# Reading a mixed greasy-and-charged site on a CDGSH zinc finger, mutation by mutation

The target is a bacterial iron-binding zinc finger CDGSH type domain-containing protein. Domains of this family typically hold an iron-sulfur cluster with three cysteines and a histidine.

Target sequence: MTDPVVAKKGAYPIELEPGEYWWCTCGLAKSQPFCDGSHQGTGLEPQAFTITEKQTVGLCGCKRSAAKPFCDGTHKTIG

The chemical problem here is variety in a small space. The target offers greasy surface at Ala11, Pro13, Val57, Ala67 and Phe70, but charges sit right beside it: Lys8, Glu15, Glu53, Asp72 and Lys76. The strand around Thr56 also has backbone that can take hydrogen bonds. A binder has to cover the greasy part without leaving the polar part unsatisfied.

The starting binder is an 88-residue minibinder:

Starting binder: SPMSRKELKARLELLRIHAIALKDIAEDEDPEESEEERREKARLVRKMIKEFKAKRREYARIRKEVGGDPEMEKILDEVEELIKEAAQ

A model of the two together, with the target as the first chain:
Amino acid sequence: MTDPVVAKKGAYPIELEPGEYWWCTCGLAKSQPFCDGSHQGTGLEPQAFTITEKQTVGLCGCKRSAAKPFCDGTHKTIG
Amino acid sequence: SPMSRKELKARLELLRIHAIALKDIAEDEDPEESEEERREKARLVRKMIKEFKAKRREYARIRKEVGGDPEMEKILDEVEELIKEAAQ
């Protein structure tokens, strides 16, 4: 089982329409913060989440948030 | 139907998490960002500030209607402070 790679020590700010999304858990996607299949072979899978109204959010880039898929500031404590 | 106290508290907790992210985004200085990326980030930060202020106002109003506990008041205060910090 591969530990998630830190894709960014910070949040990805993004405005999202209502819909279903797949957040990259492994950190390897070229399409950060969203899954592009790079998780294959890592033992990790993307995390689905739903947006019910158009809104702007901060998605976790460090892959360590306690409030996944959203940034909660954890990136500030990971060395 | 009216929002329950439990639902309101959950929404306040989520808003607090989003406000923490907002402050982080507003304070982030990534030297690898292009000028275009910096402008887009600034636009998104302004949108988040407006959205989160409106949502805080809404939840504060609902709290008066359905009642709340002292923790909800702390969260509302924290969210307000985080938004102010992001706007500096």

Two of its helices do the work. From helix 1, Leu14, Ile17, His18, Ile20, Ala21, Asp24 and Ile25 run along the target's Phe70, Asp72, Cys71, His75 and Pro13 region. From helix 2, Leu44, Lys47, Met48, Glu51 and Lys55 cover Pro13, Glu15, Thr56 and Glu53.

Nobody has made or tested any of these proteins; the structures and the binding effects are all computed. "The parent" below means the best design so far, and each variant is compared with it.

## D24A with K47D

In the parent, helix 1's Asp24 hydrogen-bonds to the target's His75 and lies against it. Lys47, on helix 2, pairs with the target's Glu15. The first mutation trims a charge to a methyl group; the second reverses one.

Placed in the parent, D24A with K47D is predicted to leave binding about where it was, so the parent stays. Ala24 makes only slight contact with His75 and its neighbors, and Asp47 has no lasting contact. Nearby, binder Glu27 now pairs with target Lys76 and Asp28 hydrogen-bonds to His75, which may offset what is lost.

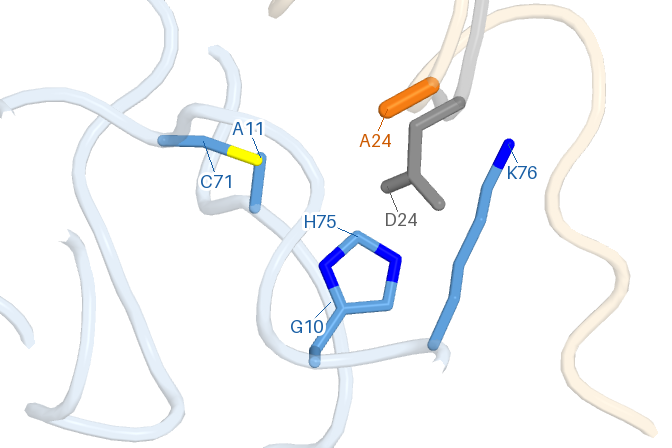
Close-up of D24A, with the old side chain gray, the new one orange, and target residues including Cys71, His75 and Lys76 in blue. In every panel, a dashed line is a polar contact in that particular model; a bond that most other predictions lack is treated as absent in the text.

## I20L with L44R

Ile20 on helix 1 rests against the target's Asp72. Leu44 on helix 2 sits on Pro13 and Thr56. One mutation only reshapes a greasy side chain, while the other swaps grease for a long positive charge.

Probably, this pair leaves the binder holding the target far less tightly, and the parent is kept. The model doesn't settle on a placement for either new side chain. A likely reason is that a charged arginine is a poor replacement for leucine against proline, though I20L could contribute too.

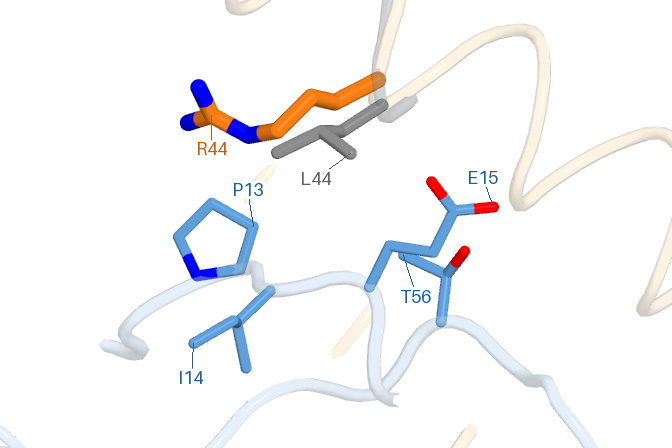
L44R laid onto the parent's pose, near target residues Pro13, Ile14, Glu15 and Thr56.

## H18L with E51H

His18, mid-helix 1, packs against the target's Val57 and Phe70. Glu51 on helix 2 hydrogen-bonds to Thr56, both to its side chain and to its backbone, despite having the like-charged Glu15 nearby.

For the H18L/E51H variant, we'd expect binding to be weaker than the parent's, so it isn't carried forward. No reliable position emerges for Leu18 or His51. Losing the carboxylate that served Thr56 may be part of the cost, but the two mutations can't be separated.

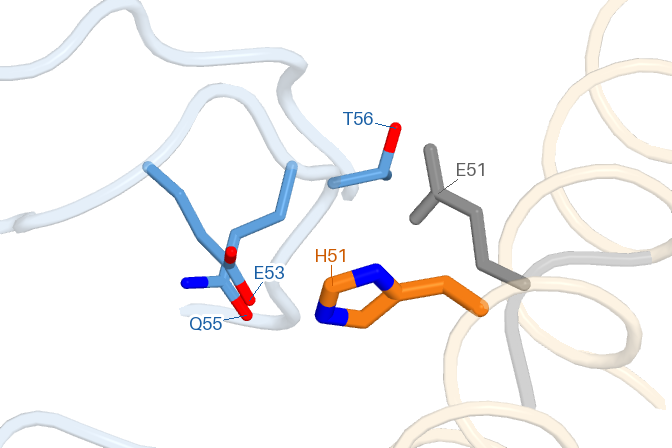
Close-up of E51H, with target residues Glu53, Gln55 and Thr56.

## H18F with E51W

The same two positions change again, this time both to aromatics. His18 still starts on Val57 and Phe70, and Glu51 on its Thr56 hydrogen bonds.

The modeled complex suggests that H18F with E51W, versus the parent, loosens binding by a wide margin. The parent stands. Neither ring gets a trustworthy placement. Tryptophan is bulky and has no negative charge, so it probably can't stand in for glutamate beside Thr56.

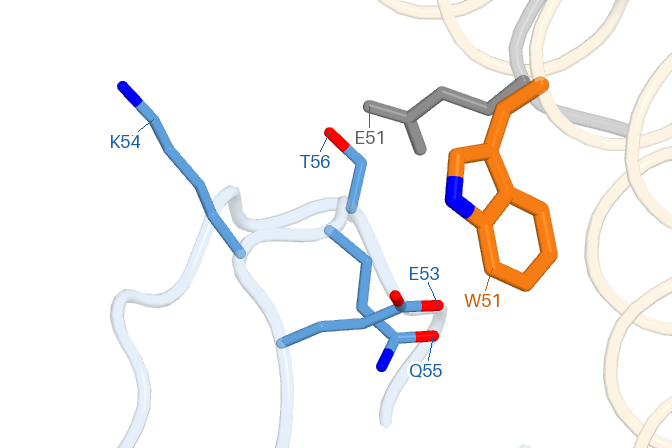
Close-up of E51W, with target residues Glu53, Lys54, Gln55 and Thr56.

## A21P with D24N

Both residues are on helix 1. Ala21 nestles against the target's Cys71, and Asp24 hydrogen-bonds to His75. D24N keeps the size but drops the charge; A21P puts a proline inside a helix.

The A21P/D24N variant is predicted to engage the target far less strongly than the parent does, and it is dropped. The new side chains can't be placed with any confidence. Proline commonly disrupts helices, which is the likelier trouble here, although D24N isn't tested alone.

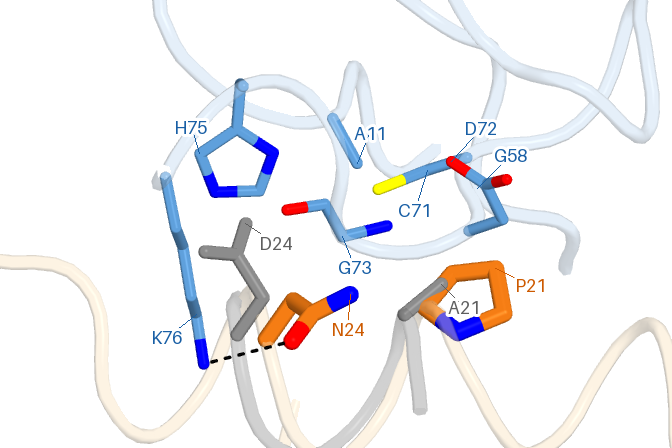
Close-up of A21P and D24N, with target residues including Cys71, Asp72, His75 and Lys76.

## L14F with L44Y

Leu14, near the start of the helix 1 contact surface, packs on the target's Phe70. Leu44 covers Pro13 and Thr56 from helix 2. Both leucines become larger aromatics.

Predicted binding by the L14F/L44Y variant trails the parent's by a long way, so the parent remains. The modeled interface gives no dependable view of Phe14 or Tyr44. The extra bulk may not fit where leucine did; which position matters more is unknown.

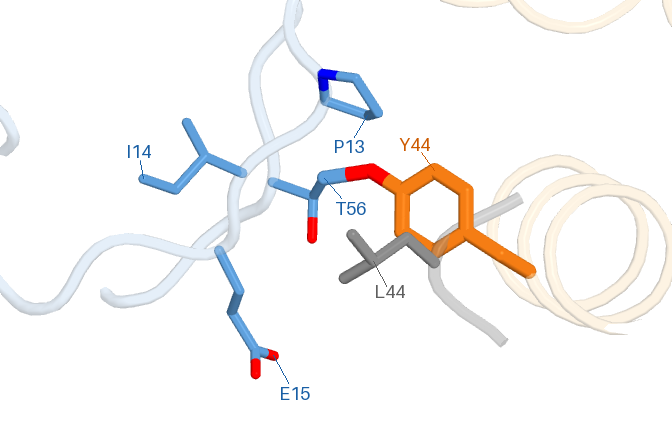
Close-up of L44Y, with target residues Pro13, Ile14, Glu15 and Thr56.

## I17F with I25R

Ile17 sits on the target's Ala67, and Ile25, further along helix 1, sits on Ala11 and Pro13. The first mutation adds size, the second a positive charge.

I17F with I25R, when placed in the parent, is predicted to shift binding strongly in the unfavorable direction. The parent carries on unchanged. Neither replacement has a pose worth interpreting, but arginine's charge is an unlikely match for the greasy Ala11 and Pro13 surface.

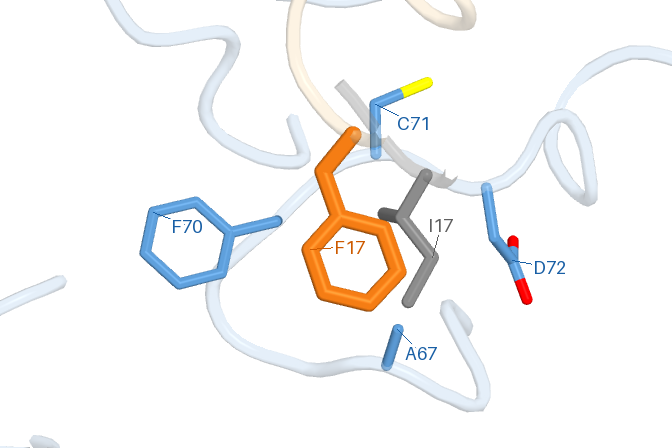
Close-up of I17F, with target residues Ala67, Phe70, Cys71 and Asp72.

## I17V with H18W and E51M

Three mutations arrive together. Ile17 touches Ala67, His18 packs on Val57 and Phe70, and Glu51 holds Thr56. Valine is a slight trim, tryptophan a large addition, and methionine a greasy swap for a charge.

Probably, this trio leaves the binder binding the target much less tightly, and the parent is retained. The model is unsure where all three side chains go. Methionine can't replace glutamate's charged hydrogen-bonding group, which may account for some of the loss.

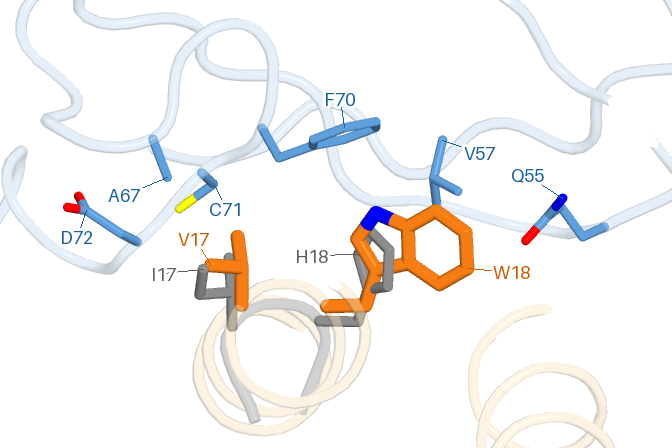
Close-up of I17V and H18W, with target residues including Val57, Ala67, Phe70 and Asp72.

## D28E with E36A

Asp28 lies in the loop after helix 1 and only grazes the target's Lys8. Glu36, on helix 2, has no lasting contact with the target.

For the D28E/E36A variant, we'd expect binding to be stronger than the parent's, and it becomes the new parent. Glu28 now forms a salt bridge with Lys8, while Ala36 still contacts nothing. Binder Lys55 loses its salt bridge with target Glu53. Glutamate's longer side chain plausibly reaches the lysine better, though E36A may also play a part.

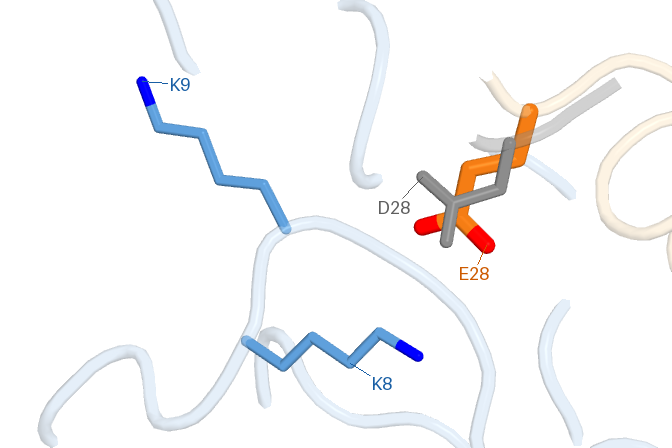
Close-up of D28E, with target residues Lys8 and Lys9.

## K47R with E51R

In the new parent, Lys47 still pairs with the target's Glu15. Glu51 hydrogen-bonds to Thr56 and now also lies against Gln55. K47R preserves charge; E51R reverses it.

The modeled complex suggests that K47R with E51R, versus the parent, loosens binding severely. The parent isn't replaced. Neither arginine is confidently placed. The charge reversal at 51 looks the more drastic of the two changes, but nothing here isolates it.

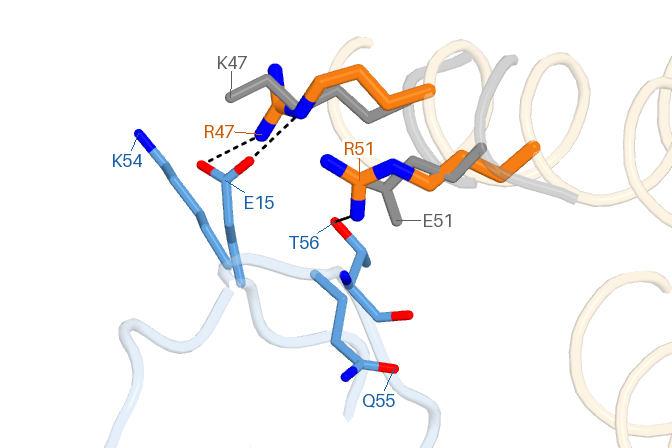
Close-up of K47R and E51R, with target residues Glu15, Lys54, Gln55 and Thr56.

## E28Q with E51A

Glu28 is the loop residue holding the salt bridge to the target's Lys8, and Glu51 is the helix 2 residue bonded to Thr56. Glutamine removes the first charge; alanine removes nearly the whole second side chain.

The E28Q/E51A variant is predicted to engage the target far less strongly than the parent does, so the parent stays. No firm pose is available for either residue. Still, alanine can't make glutamate's side-chain hydrogen bonds, and neutral glutamine can't form a salt bridge.

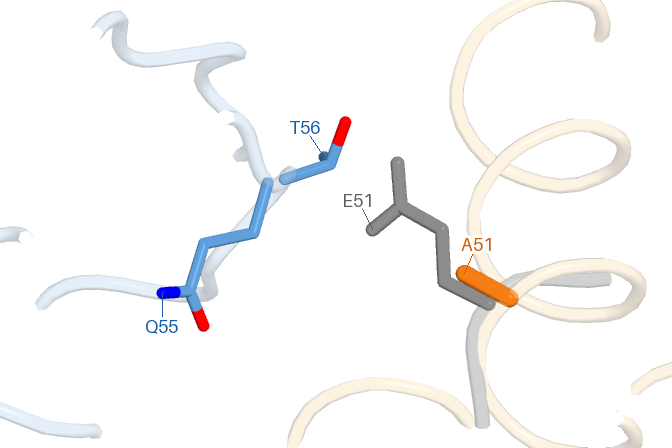
Close-up of E51A, with target residues Gln55 and Thr56.

## H18L with M48N

His18 packs on the target's Phe70 in this parent. Met48, on helix 2, covers Thr56 and Val57. Here a leucine replaces the histidine and a polar asparagine replaces the methionine.

Predicted binding by the H18L/M48N variant falls well short of the parent's, and the parent is kept. The model leaves both side chains unresolved. Asparagine is smaller and more polar than methionine, so it probably covers Val57 poorly.

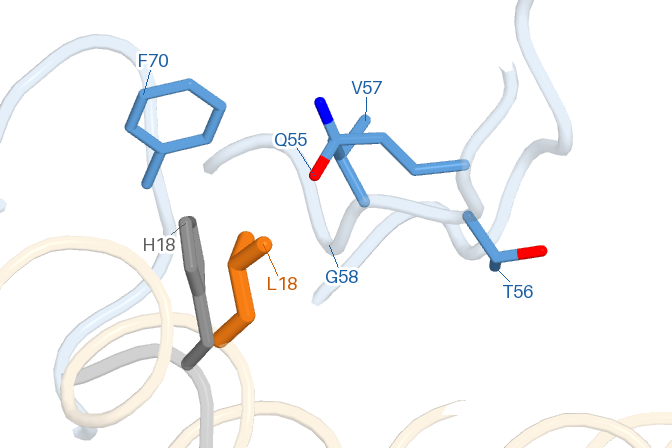
Close-up of H18L, with target residues including Thr56, Val57 and Phe70.

## I20L with I25Q

Ile20 now has only light contact with the target's Asp72 and Gly73, while Ile25 remains packed on Ala11 and Pro13. Leucine keeps position 20 greasy; glutamine makes position 25 polar.

I20L with I25Q, when placed in the parent, is predicted to shift binding sharply in the unfavorable direction. It goes no further. Neither side chain can be located reliably. Polar glutamine is a doubtful partner for Ala11 and Pro13, but I20L may share the blame.

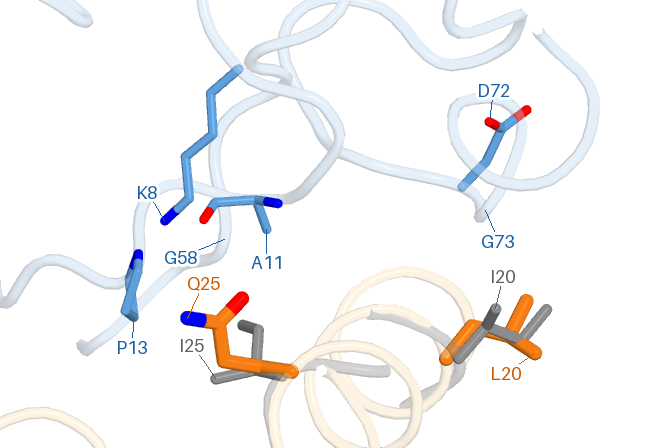
Close-up of I20L and I25Q, with target residues including Ala11, Pro13, Asp72 and Gly73.

## K41R with K47L and F52Y

All three residues are on helix 2. Lys41 has no steady target contact, Lys47 pairs with Glu15, and Phe52 just brushes Thr56. K47L gives up a charge, and F52Y adds a hydroxyl.

Probably, this trio leaves the binder binding the target more tightly, and it becomes the parent. Arg41 remains without a partner. Leu47 still packs on Glu15, minus the salt bridge, and Tyr52 now hydrogen-bonds to the backbone of Thr56. That new bond, which phenylalanine's side chain can't make, is a reasonable explanation, but the credit belongs to the set.

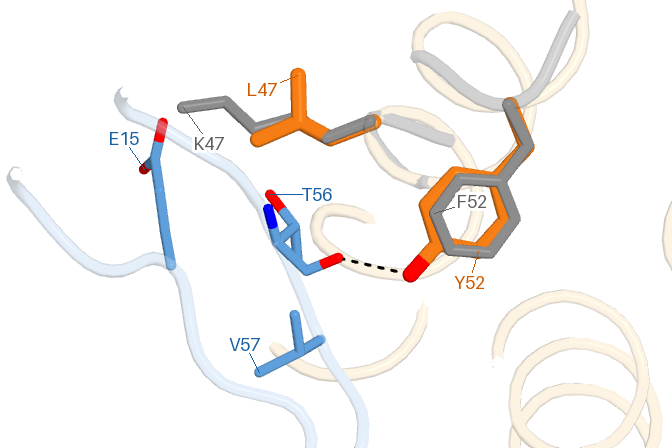
Close-up of K47L and F52Y, with target residues Glu15, Thr56 and Val57.

## D24A with E81R

D24A returns in a different background. Asp24 now packs on the target's His75 and forms a salt bridge with Lys76. Glu81, on helix 3, is away from the target.

For the D24A/E81R variant, we'd expect binding to be stronger than the parent's, so it takes over as parent. Ala24 only skims His75 and Lys76, and Arg81 still makes no steady contact. The contacts don't explain this gain: a salt bridge disappears and nothing visible replaces it.

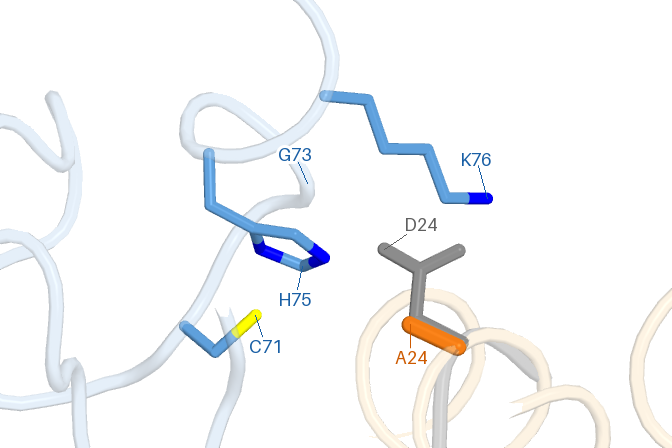
Close-up of D24A, with target residues Cys71, Gly73, His75 and Lys76.

## H18L with A21M and L44V

His18 packs on Val57 and Phe70, Ala21 on Cys71, and Leu44 on Pro13 and Thr56. The mutations remove a polar ring, enlarge a small residue and shorten a greasy one.

The modeled complex suggests that these three together, versus the parent, loosen binding greatly. The parent holds. None of the new side chains has a clear position. Methionine may be too large for alanine's place against Cys71, but three simultaneous changes prevent a firm assignment.

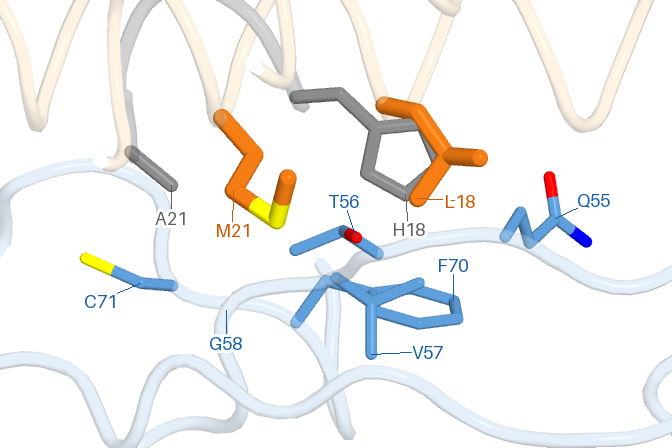
Close-up of H18L and A21M, with target residues including Val57, Phe70 and Cys71.

## E51K with Y52N

These neighbors on helix 2 both serve Thr56: Glu51 through its side chain and backbone, Tyr52 through its backbone. Lysine reverses the charge, and asparagine is a much shorter polar residue.

The E51K/Y52N variant is predicted to engage the target far less strongly than the parent does, and it is set aside. This time the new contacts are visible. Lys51 pairs with the target's Glu53 and hydrogen-bonds to the backbone of Lys54, while Asn52 finds nothing lasting. The new bonds apparently don't make up for those lost at Thr56.

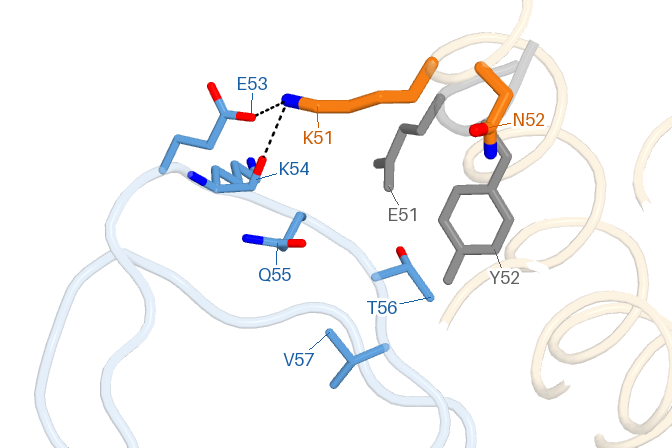
Close-up of E51K and Y52N, with target residues including Glu53, Lys54 and Thr56.

## L47K with Y52K

Leu47 has only light contact with Glu15 and Thr56 in this parent, and Tyr52 hydrogen-bonds to the Thr56 backbone. Both become lysine.

Predicted binding by the L47K/Y52K variant is far behind the parent's, so the parent stands. Lys47 does form a salt bridge with Glu15, but Lys52 has no steady contact, and Glu28 loses its salt bridge with Lys8. The lost bonds outnumber the new one, though that may not account for the full size of the drop.

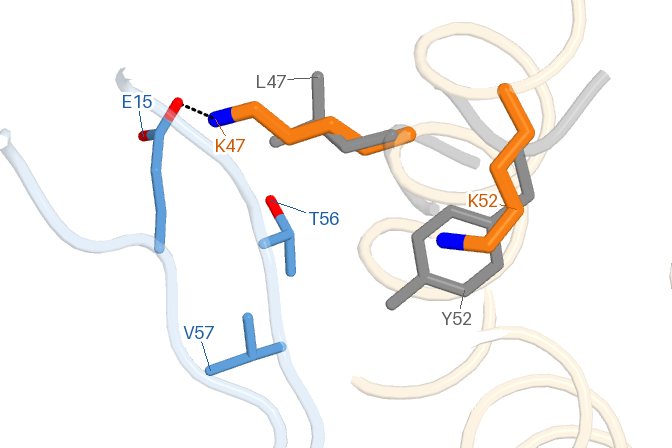
Close-up of L47K and Y52K, with target residues Glu15, Thr56 and Val57.

## The final design

The best design is the parent that emerged from D24A with E81R. It also carries D28E, E36A, K41R, K47L and F52Y, and is predicted to bind far better than the starting binder.

Final binder: SPMSRKELKARLELLRIHAIALKAIAEEEDPEESEAERRERARLVRLMIKEYKAKRREYARIRKEVGGDPEMEKILDEVERLIKEAAQ

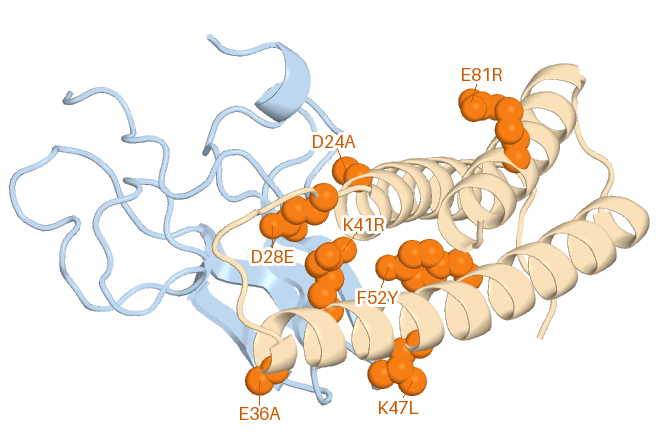
The whole final complex, with the target pale blue, the binder pale orange, and side chains that differ from the start shown as orange spheres.

## What this target wants from a binder

The predictions favor a greasy helix 1 face of modest size: Leu14 on Phe70, Ile17 on Ala67 and Asp72, Ile20 on Asp72, Ala21 on Cys71, and Ile25 on Ala11 and Pro13. Every replacement tried at these positions came with a large predicted loss, including conservative ones, but always in company. Polar or charged residues at 25 look especially unpromising. His18 seems worth keeping on Val57 and Phe70, since leucine, phenylalanine and tryptophan all appear only in weaker variants.

On helix 2, the predictions favor Leu44 over Pro13 and Thr56, and Met48 over Thr56 and Val57. Glu51 is the most consistent polar position: histidine, tryptophan, methionine, arginine, alanine and lysine all accompany losses. Tyr52 adds a hydrogen bond to the Thr56 backbone, and neither asparagine nor lysine preserves it.

Charge helps where it has a partner. Glu28 suits Lys8, and Arg43, present from the start, pairs with Glu15 in the final model. That may be why position 47 can be leucine, though this is only an inference. Asp24 looks dispensable: alanine there appears in one neutral and one improved variant, despite the contacts it gives up.

The main things to avoid are charge on the Ala11 and Pro13 surface, proline within helix 1, and trading the Thr56 hydrogen bonds for a salt bridge elsewhere. No mutation was tried alone, so these are preferences to test, not rules.